Fitting a minibinder to a DUF86 domain

How do you grip a helical protein surface where greasy side chains lie among charged ones? Burying hydrocarbon releases water and generally helps, but a polar group stripped of its water needs a new partner. That is the problem posed by our target, a bacterial DUF86 domain-containing protein.

Target sequence: MLPEARDAAHLWDMIEAARRIQKYTERLTLDRYLKDDMVQSAVERRLEILGEAARRVSDPFKRSHPEIPRQKIIAQRNVLAHE

Our starting binder is a helical miniprotein of 84 residues: MKTREERLRELIEELEEAVRELAESGEPPDSPAMIRASDFLEGARVLLAELEERGEIDEEAFRAFYRAALRLLIYFRALQRARQ

The two are predicted to dock like this:
Amino acid sequence: MLPEARDAAHLWDMIEAARRIQKYTERLTLDRYLKDDMVQSAVERRLEILGEAARRVSDPFKRSHPEIPRQKIIAQRNVLAHE
Amino acid sequence: MKTREERLRELIEELEEAVRELAESGEPPDSPAMIRASDFLEGARVLLAELEERGEIDEEAFRAFYRAALRLLIYFRALQRARQ
Repeated sequence: MLPEARDAAHLWDMIEAARRIQKYTERLTLDRYLKDDMVQSAVERRLEILGEAARRVSDPFKRSHPEIPRQKIIAQRNVLAHE
Repeated sequence: MKTREERLRELIEELEEAVRELAESGEPPDSPAMIRASDFLEGARVLLAELEERGEIDEEAFRAFYRAALRLLIYFRALQRARQ
């Protein structure tokens, strides 16, 4: 599998996990969610999948670009927003 | 007018604040809540980096991720209140 295809697959796994979390919870109040251990377990599992996929996408980037902190990225966009 | 990147960045900042407040209220750093928050925040940061780098993400995918984040934020803030 090509590296770009592998990263895209991990991104899809992240997004799909988020979609399932929204689907599981979109019609629940917080009170109902806290009382439904089956939905809680499903959401917890999707969060684990989301985090694992994210780590697989970000590992090579983090190792090769340790000097790109979030603050620098935010500062660059803030300059553009002020124009 | 807020871009998708600006909205996601603001949400990440709110989640980081909620996680910081939960930790200050005594939540152990290895608790399930803190681990799940870390998992989600890693995903959110990857998504933000992808938006900034390519600028191309399906709007439905962004909305699903953004709405899941809002629900998690509400949940983490409720946990903080319950511990007080």

Nothing here is measured: every structure and every effect on binding is a prediction. The binder meets the target with its second and third helices. Each step swaps binder residues in the best design so far and is judged against that design.

1. Problem: How is the predicted thermodynamic favourability of binding affected by Glu5→Tyr, Arg63→Ala, Arg71→Gln and Tyr75→Val? Solution: It goes down sharply, and the variant cannot be placed reliably on the target. Beforehand, Arg71 lies against the target's Thr25 and Glu26, and Tyr75 against its Leu34. Arg63 only grazes the target's Gln22, and Glu5 has no lasting contact. Shortening the side chains at 71 and 75 may loosen this end of the interface, but we cannot single out a swap.

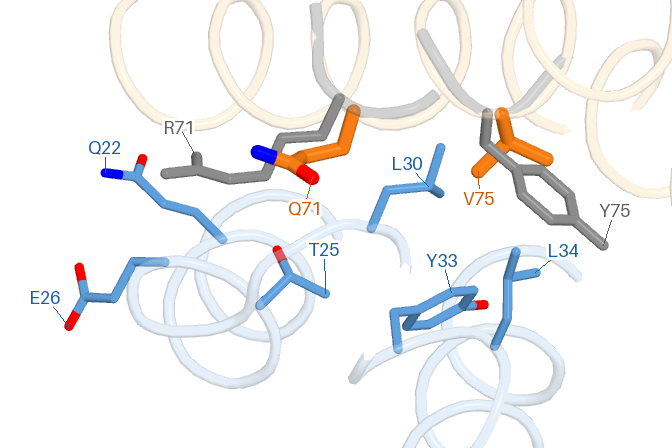
Arg71→Gln and Tyr75→Val near the target's Thr25, Glu26 and Leu34, with old side chains gray, new ones orange and target residues blue. Throughout, dashed lines are the polar contacts of just the one model drawn; the description keeps to bonds found in a majority of the models.

2. Problem: Is the Leu72→Asn variant predicted to hold onto the target as well as before? Solution: No, it holds on far less well, with no trustworthy binding mode. The binder's Leu72 rests on the target's Leu47. Asparagine is of similar size, but its amide wants hydrogen bonds that a leucine cannot offer, so burying it here is probably costly.

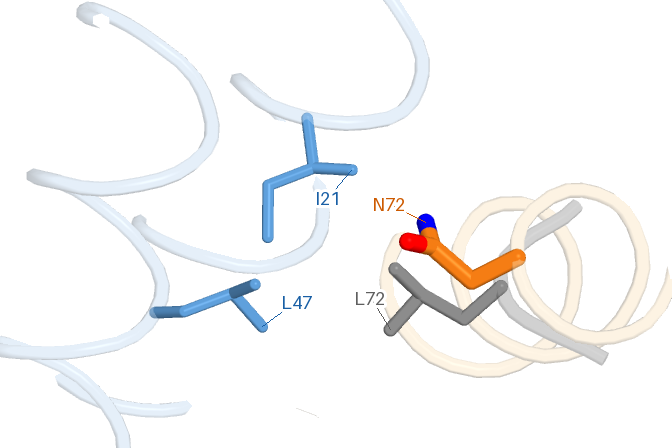
Leu72→Asn, overlaid on the earlier pose, with the target's Ile21 and Leu47.

3. Problem: Is the Arg36→His variant expected to bind less well than the best design so far? Solution: No, it binds better, and we keep it. Arginine touches the target's Glu44 and Leu47 without forming a salt bridge; histidine retains these neighbours and adds Glu48. The binder also shifts, bringing Phe65 against the target's Met14 while drawing Ala68 and Leu72 away from the target's Ile21 and Leu47. A compact ring may fit better than a long, flexible chain, though the new seating could matter as much.

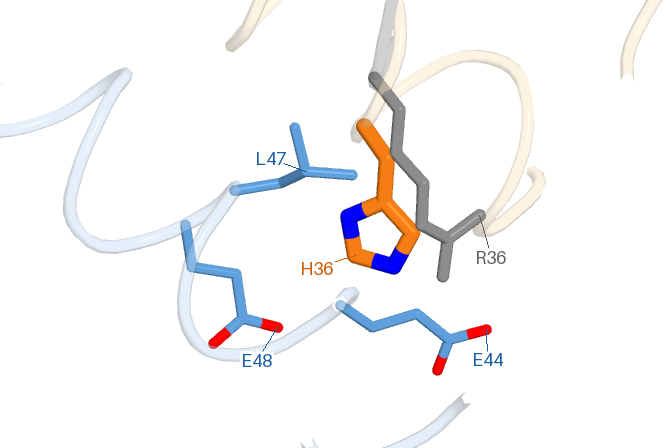
Arg36→His beside the target's Glu44, Leu47 and Glu48.

4. Problem: What is the predicted effect of Glu53→Gly and Glu60→Phe on binding? Solution: Negative. In the current pose, Glu60 forms a salt bridge with the target's Arg19, which phenylalanine merely brushes. Position 53 makes no steady contact either way, but glycine tends to weaken a helix. Either cost could explain the result. The binder moves and picks up contacts with the target's Ile21, Leu47 and Phe61, which apparently do not compensate.

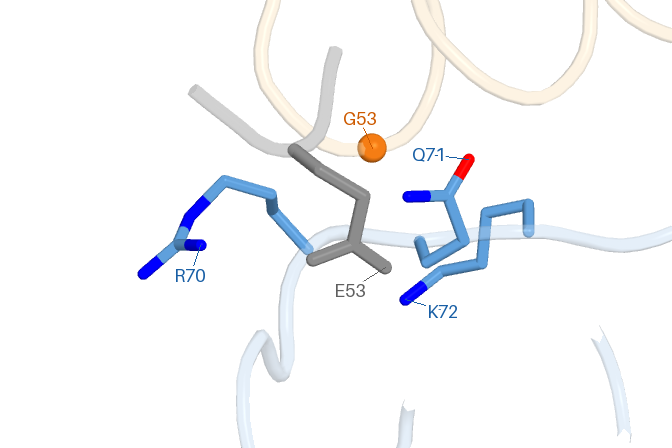
Glu53→Gly, shown with the target's Arg70, Gln71 and Lys72.

5. Problem: So if I introduce Val46→Asn, Glu50→Asn, Glu52→Lys and Asp58→Tyr, does predicted binding go down? Solution: Yes, it drops steeply, leaving the binder's position uncertain. Val46 sits among the target's Met14, Ala54 and Val57, a nonpolar cluster ill suited to an amide. The swaps also remove Asp58's salt bridge to the target's Arg19 and shorten Glu50, which touches its Leu11. Glu52 has no regular partner. Val46 is a natural suspect, but it is not tested alone.

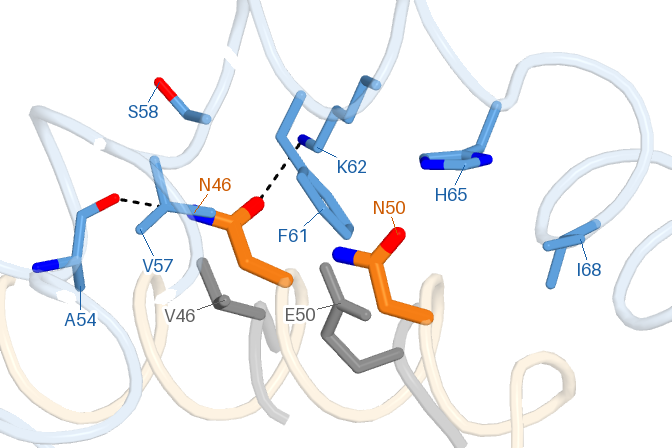
Val46→Asn and Glu50→Asn, with target residues including Ala54, Val57 and Phe61.

6. Problem: What do Glu6→Phe, Phe40→Ser, Arg71→Lys and Tyr75→Glu do to the computed favourability of binding? Solution: It falls a long way, and no dependable complex emerges. Phe40 covers the target's Leu47 and Leu50, while Tyr75 now lies across its Leu30, Tyr33 and Leu34. Trading these rings for a small hydroxyl and a carboxylate plausibly spoils both hydrophobic patches. Lysine preserves Arg71's charge beside the target's Thr25 and Glu26, and Glu6 is outside the interface.

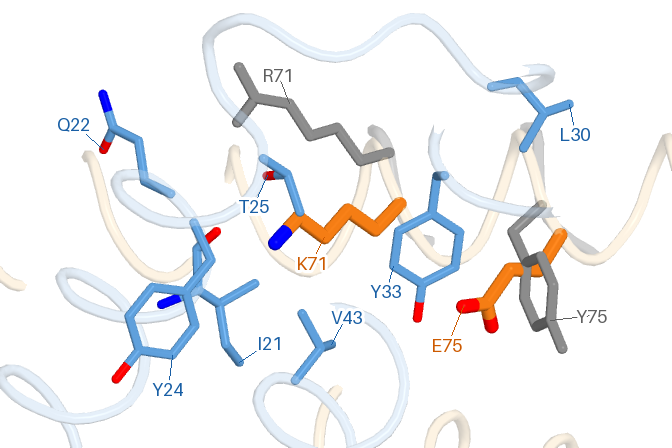
Tyr75→Glu and Arg71→Lys, overlaid on the earlier pose, near the target's Thr25, Leu30 and Tyr33.

7. Problem: With Glu6→Asn, Leu47→Ala, Glu52→Met and Glu60→Gln, does the modelled binder still hold on as well? Solution: No, far less well, and where it sits is unclear. The binder's Leu47 only skims the target's Met14, but cutting it back may leave a hollow at the interface or within the binder. Glutamine at 60 gives up the charge that pairs with the target's Arg19, a loss shared with step 4. Glu6 and Glu52 have no steady contacts to lose.

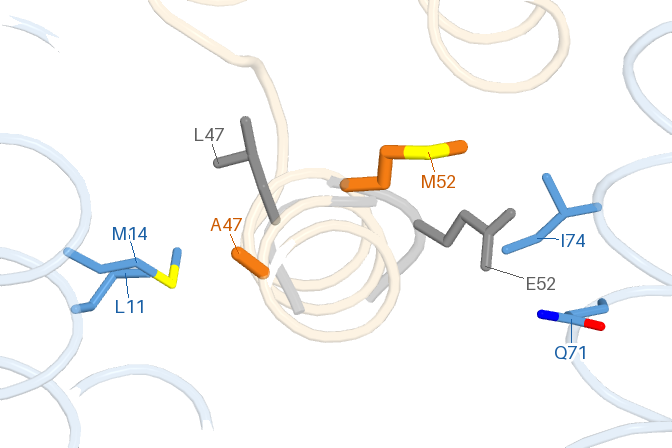
The binder's Leu47→Ala and Glu52→Met, overlaid on the earlier pose, with target residues including Leu11 and Met14.

8. Problem: Is the Gly43→Ala variant predicted to bind less well than the best design so far? Solution: Yes, less well. Gly43 just reaches the target's Met14, Leu50 and Ala54, and the added methyl presses on Met14 and Leu50. Elsewhere, though, Glu42 loses its salt bridge to the target's Arg55, and His36 and Asp39 lose touch with the target's Glu48 and Leu47, respectively. Alanine usually suits a helix better than glycine, but here it seems to act as a wedge.

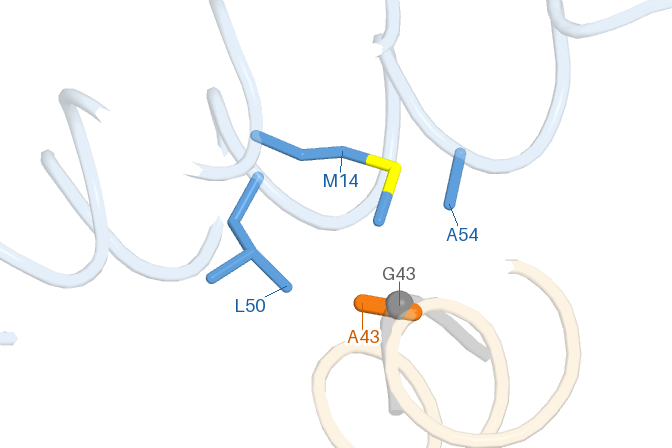
Gly43→Ala facing the target's Met14, Leu50 and Ala54.

9. Problem: How do Arg4→Gln, Leu47→Ile, Glu56→Arg and Ala64→Thr affect predicted binding? Solution: Positively, so all four are carried forward. Ile47 settles against the target's Met14, which leucine hardly reached, and Thr64 keeps alanine's contacts with the target's Ala18 and Arg19. Ala68 and Leu72 engage the target's Ala18 and Leu47, respectively, while Phe65 leaves its Met14 and Ala18. Positions 4 and 56 stay out of contact. Snugger packing is a reasonable explanation, but the credit belongs to the set.

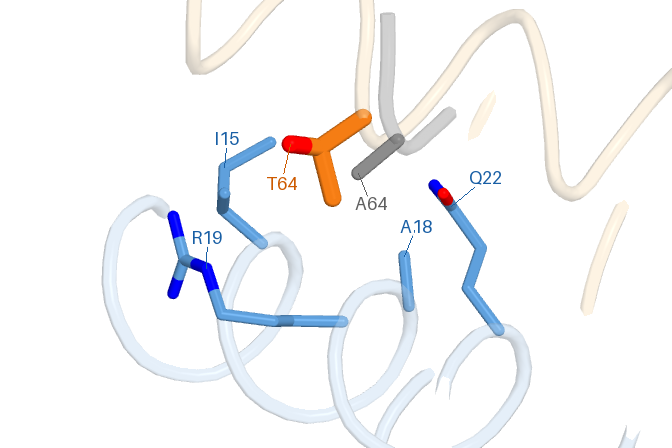
Ala64→Thr with the target's Ile15, Ala18, Arg19 and Gln22.

10. Problem: If I now introduce Leu72→Ala, does predicted binding go down? Solution: Yes, heavily, and the model finds no convincing placement. Alanine is nonpolar but probably too short to reach the target's Leu47. Together with step 2, this suggests that position 72 needs both bulk and hydrophobicity. Since step 3 improves even as that contact lapses, Leu72 may also support the binder's own fold.

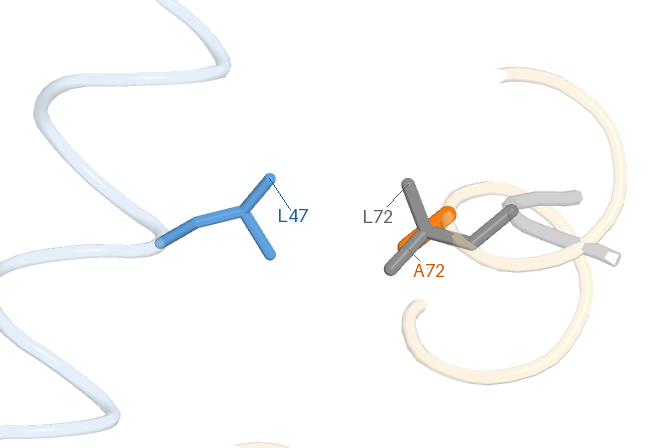
Leu72→Ala, shown with the target's Leu47.

11. Problem: How does the computed favourability of binding respond to Glu42→Arg and Glu50→Tyr? Solution: It goes down greatly. Glu42 forms a salt bridge with the target's Arg55. Arginine still lies against that residue and adds the target's Ala54, but it brings positive charge close to positive charge. Tyr50 touches the target's Leu11 just as glutamate does, so the charge reversal is the likelier cause.

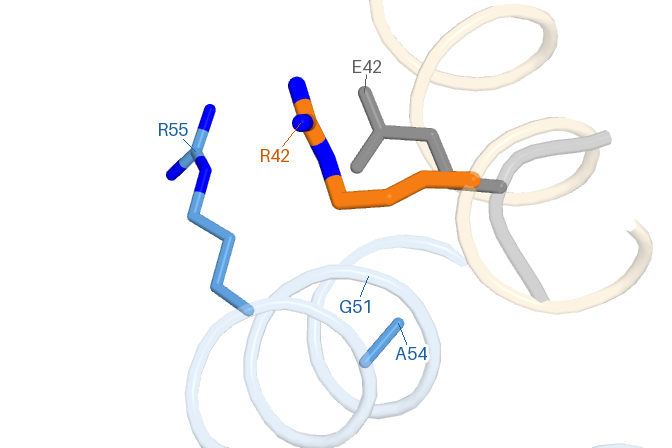
Glu42→Arg near the target's Gly51, Ala54 and Arg55.

12. Problem: Is the Tyr75→Ile variant expected to hold on as well as before? Solution: Yes, about as well, so the best design so far keeps its tyrosine. Of the target's Leu30, Tyr33 and Leu34, isoleucine retains only Tyr33, but the binder's neighbouring Ile74 takes over at Leu30. This patch appears to accept a sizeable hydrophobic group without demanding a ring.

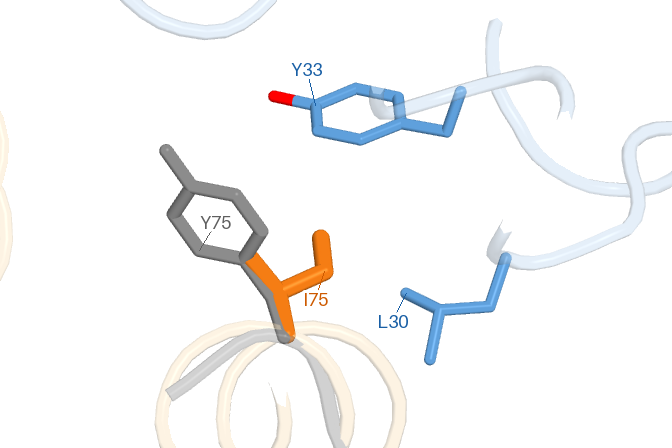
Tyr75→Ile, with the old binder overlaid on the new pose, beside the target's Leu30 and Tyr33.

13. Problem: Does the Phe65→Trp variant bind less well in the model than the best design so far? Solution: Yes, far less well, with no reliable arrangement of the two proteins. Phe65 now nestles against the target's Ile15 and Leu50. Tryptophan is also aromatic, but its larger double ring probably cannot fit that space, and its NH would need a partner.

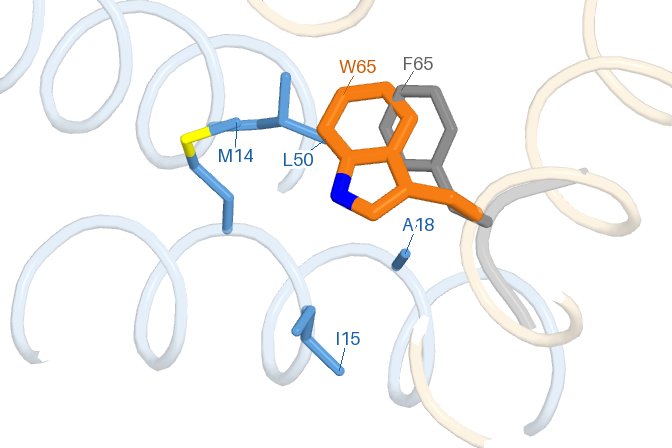
Phe65→Trp among the target's Met14, Ile15, Ala18 and Leu50.

14. Problem: What, is the expected effect of Asp39→Thr, Glu42→Ala, Glu50→Asp and Arg54→Asp? Solution: Negative, and strongly so; the binder cannot be positioned with any certainty. Asp39 and Glu42 both form salt bridges with the target's Arg55, and Asp39 also meets its Leu47 and Gly51. Removing both carboxylates likely costs an anchor. Shortening Glu50 beside the target's Leu11 may contribute, as may reversing the charge of the binder's Arg54, though it has no stable target contact.

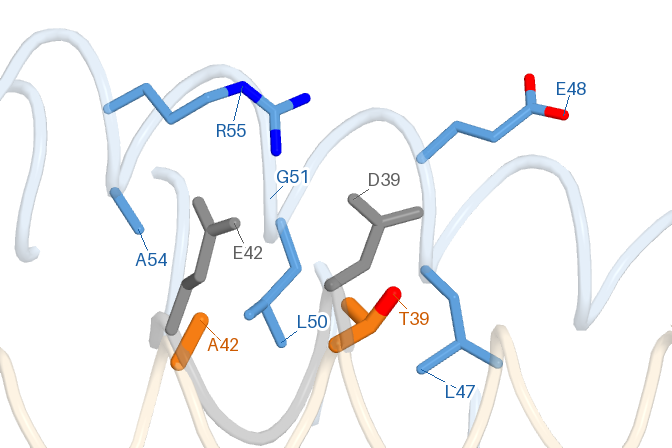
Asp39→Thr and Glu42→Ala, overlaid on the earlier pose, near the target's Leu47, Gly51 and Arg55.

15. Problem: Suppose I introduce Pro32→Leu and Glu42→Leu: does predicted binding go down? Solution: Yes, it drops a long way. Leu42 lies against the target's Ala54 and Arg55 but cannot form a salt bridge. Leu32 gives up proline's faint contact with the target's Glu44, and the binder shifts, parting Asp39 from the target's Leu47. Losing the ion pair seems costly even without the repulsion of step 11, although replacing proline may also disturb the start of the helix.

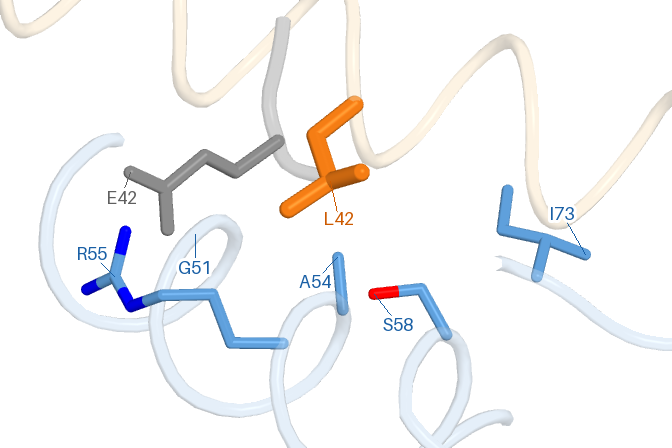
Glu42→Leu with target residues including Ala54, Arg55 and Ser58.

16. Problem: How is the modelled favourability of binding affected by Glu42→Phe, Ala49→Leu, Glu50→Gln and Phe65→Tyr? Solution: It goes down markedly. Phe42 touches the target's Ala54 and Arg55, again without the salt bridge, and Tyr65 keeps the target's Ile15 but loses its Leu50. Gln50 still meets the target's Leu11, while Leu49 makes no steady contact. The binder moves, gaining Ile74's contact with the target's Leu30, but Asp39, Thr64 and Tyr75 each lose a partner. Positions 42 and 65 both look suspect.

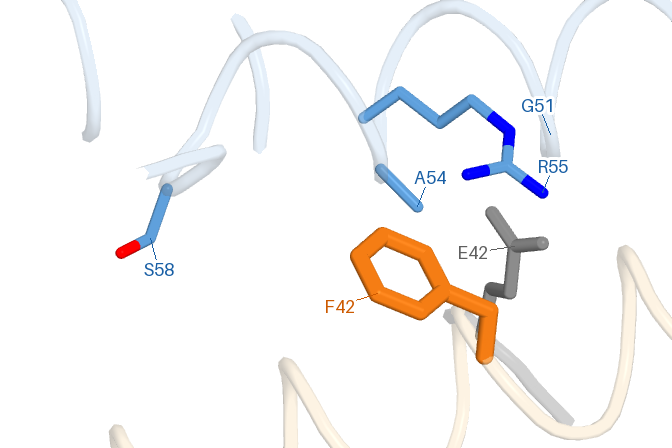
Glu42→Phe near the target's Gly51, Ala54, Arg55 and Ser58.

17. Problem: Is the variant with Glu53→Ala and Ala68→Thr predicted to hold on as well as before? Solution: Yes, and even better, so both swaps stay. Ala68 simply rests on the target's Ala18. Threonine keeps that contact, reaches the target's Ile21, and hydrogen bonds to the target's Gln22 and the backbone of its Ala18. Its methyl and hydroxyl suit this mixed surface. Position 53 remains out of contact, so Thr68 is the likelier source of the gain, though it is not tested alone.

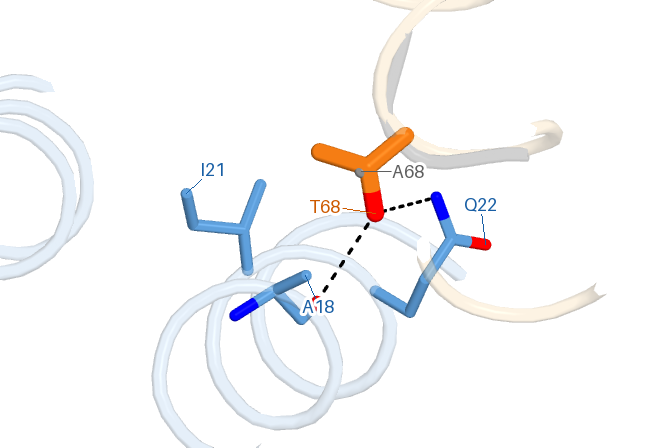
Ala68→Thr, with the old binder overlaid on the new pose, beside the target's Ala18, Ile21 and Gln22.

The design from step 17 is the best overall, predicted to bind far better than the start, with a confidently modelled interface. It carries Arg4→Gln, Arg36→His, Leu47→Ile, Glu53→Ala, Glu56→Arg, Ala64→Thr and Ala68→Thr.

Final sequence: MKTQEERLRELIEELEEAVRELAESGEPPDSPAMIHASDFLEGARVILAELEARGRIDEEAFRTFYRTALRLLIYFRALQRARQ

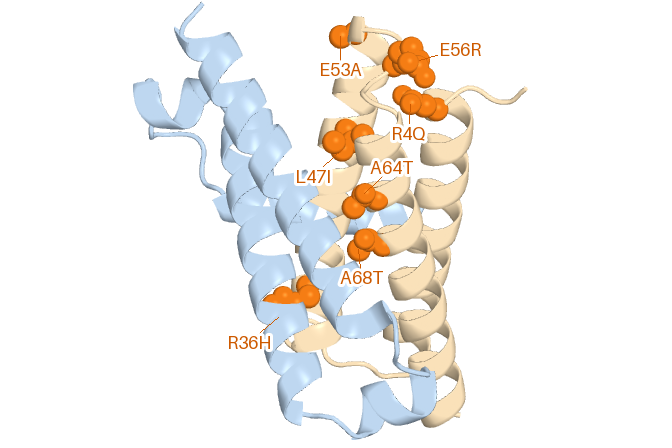
The whole final complex, with the target pale blue, the binder pale orange and side chains that differ from the start as orange spheres.

So what does this target want? The predictions favor a closely fitted hydrophobic centre: the binder's Phe40 and Leu72 on the target's Leu47, Val46 and Ile47 on its Met14, and Phe65 against its Ile15 and Leu50, with glycine leaving room at binder position 43. Near the target's Tyr33, either tyrosine or isoleucine serves at binder position 75.

Around that centre, they favor matched polar groups. The binder's Asp39 and Glu42 pair with the target's Arg55, His36 sits by its Glu44 and Glu48, and Thr68, Arg71 and the backbone of Arg67 hydrogen bond to its Gln22.

Single swaps argue against asparagine or alanine at binder position 72, tryptophan at 65 and even a methyl at 43. Combined swaps argue, less directly, against polar replacements at 40 and 46 and against giving up the acids that face the target's Arg55 and Arg19.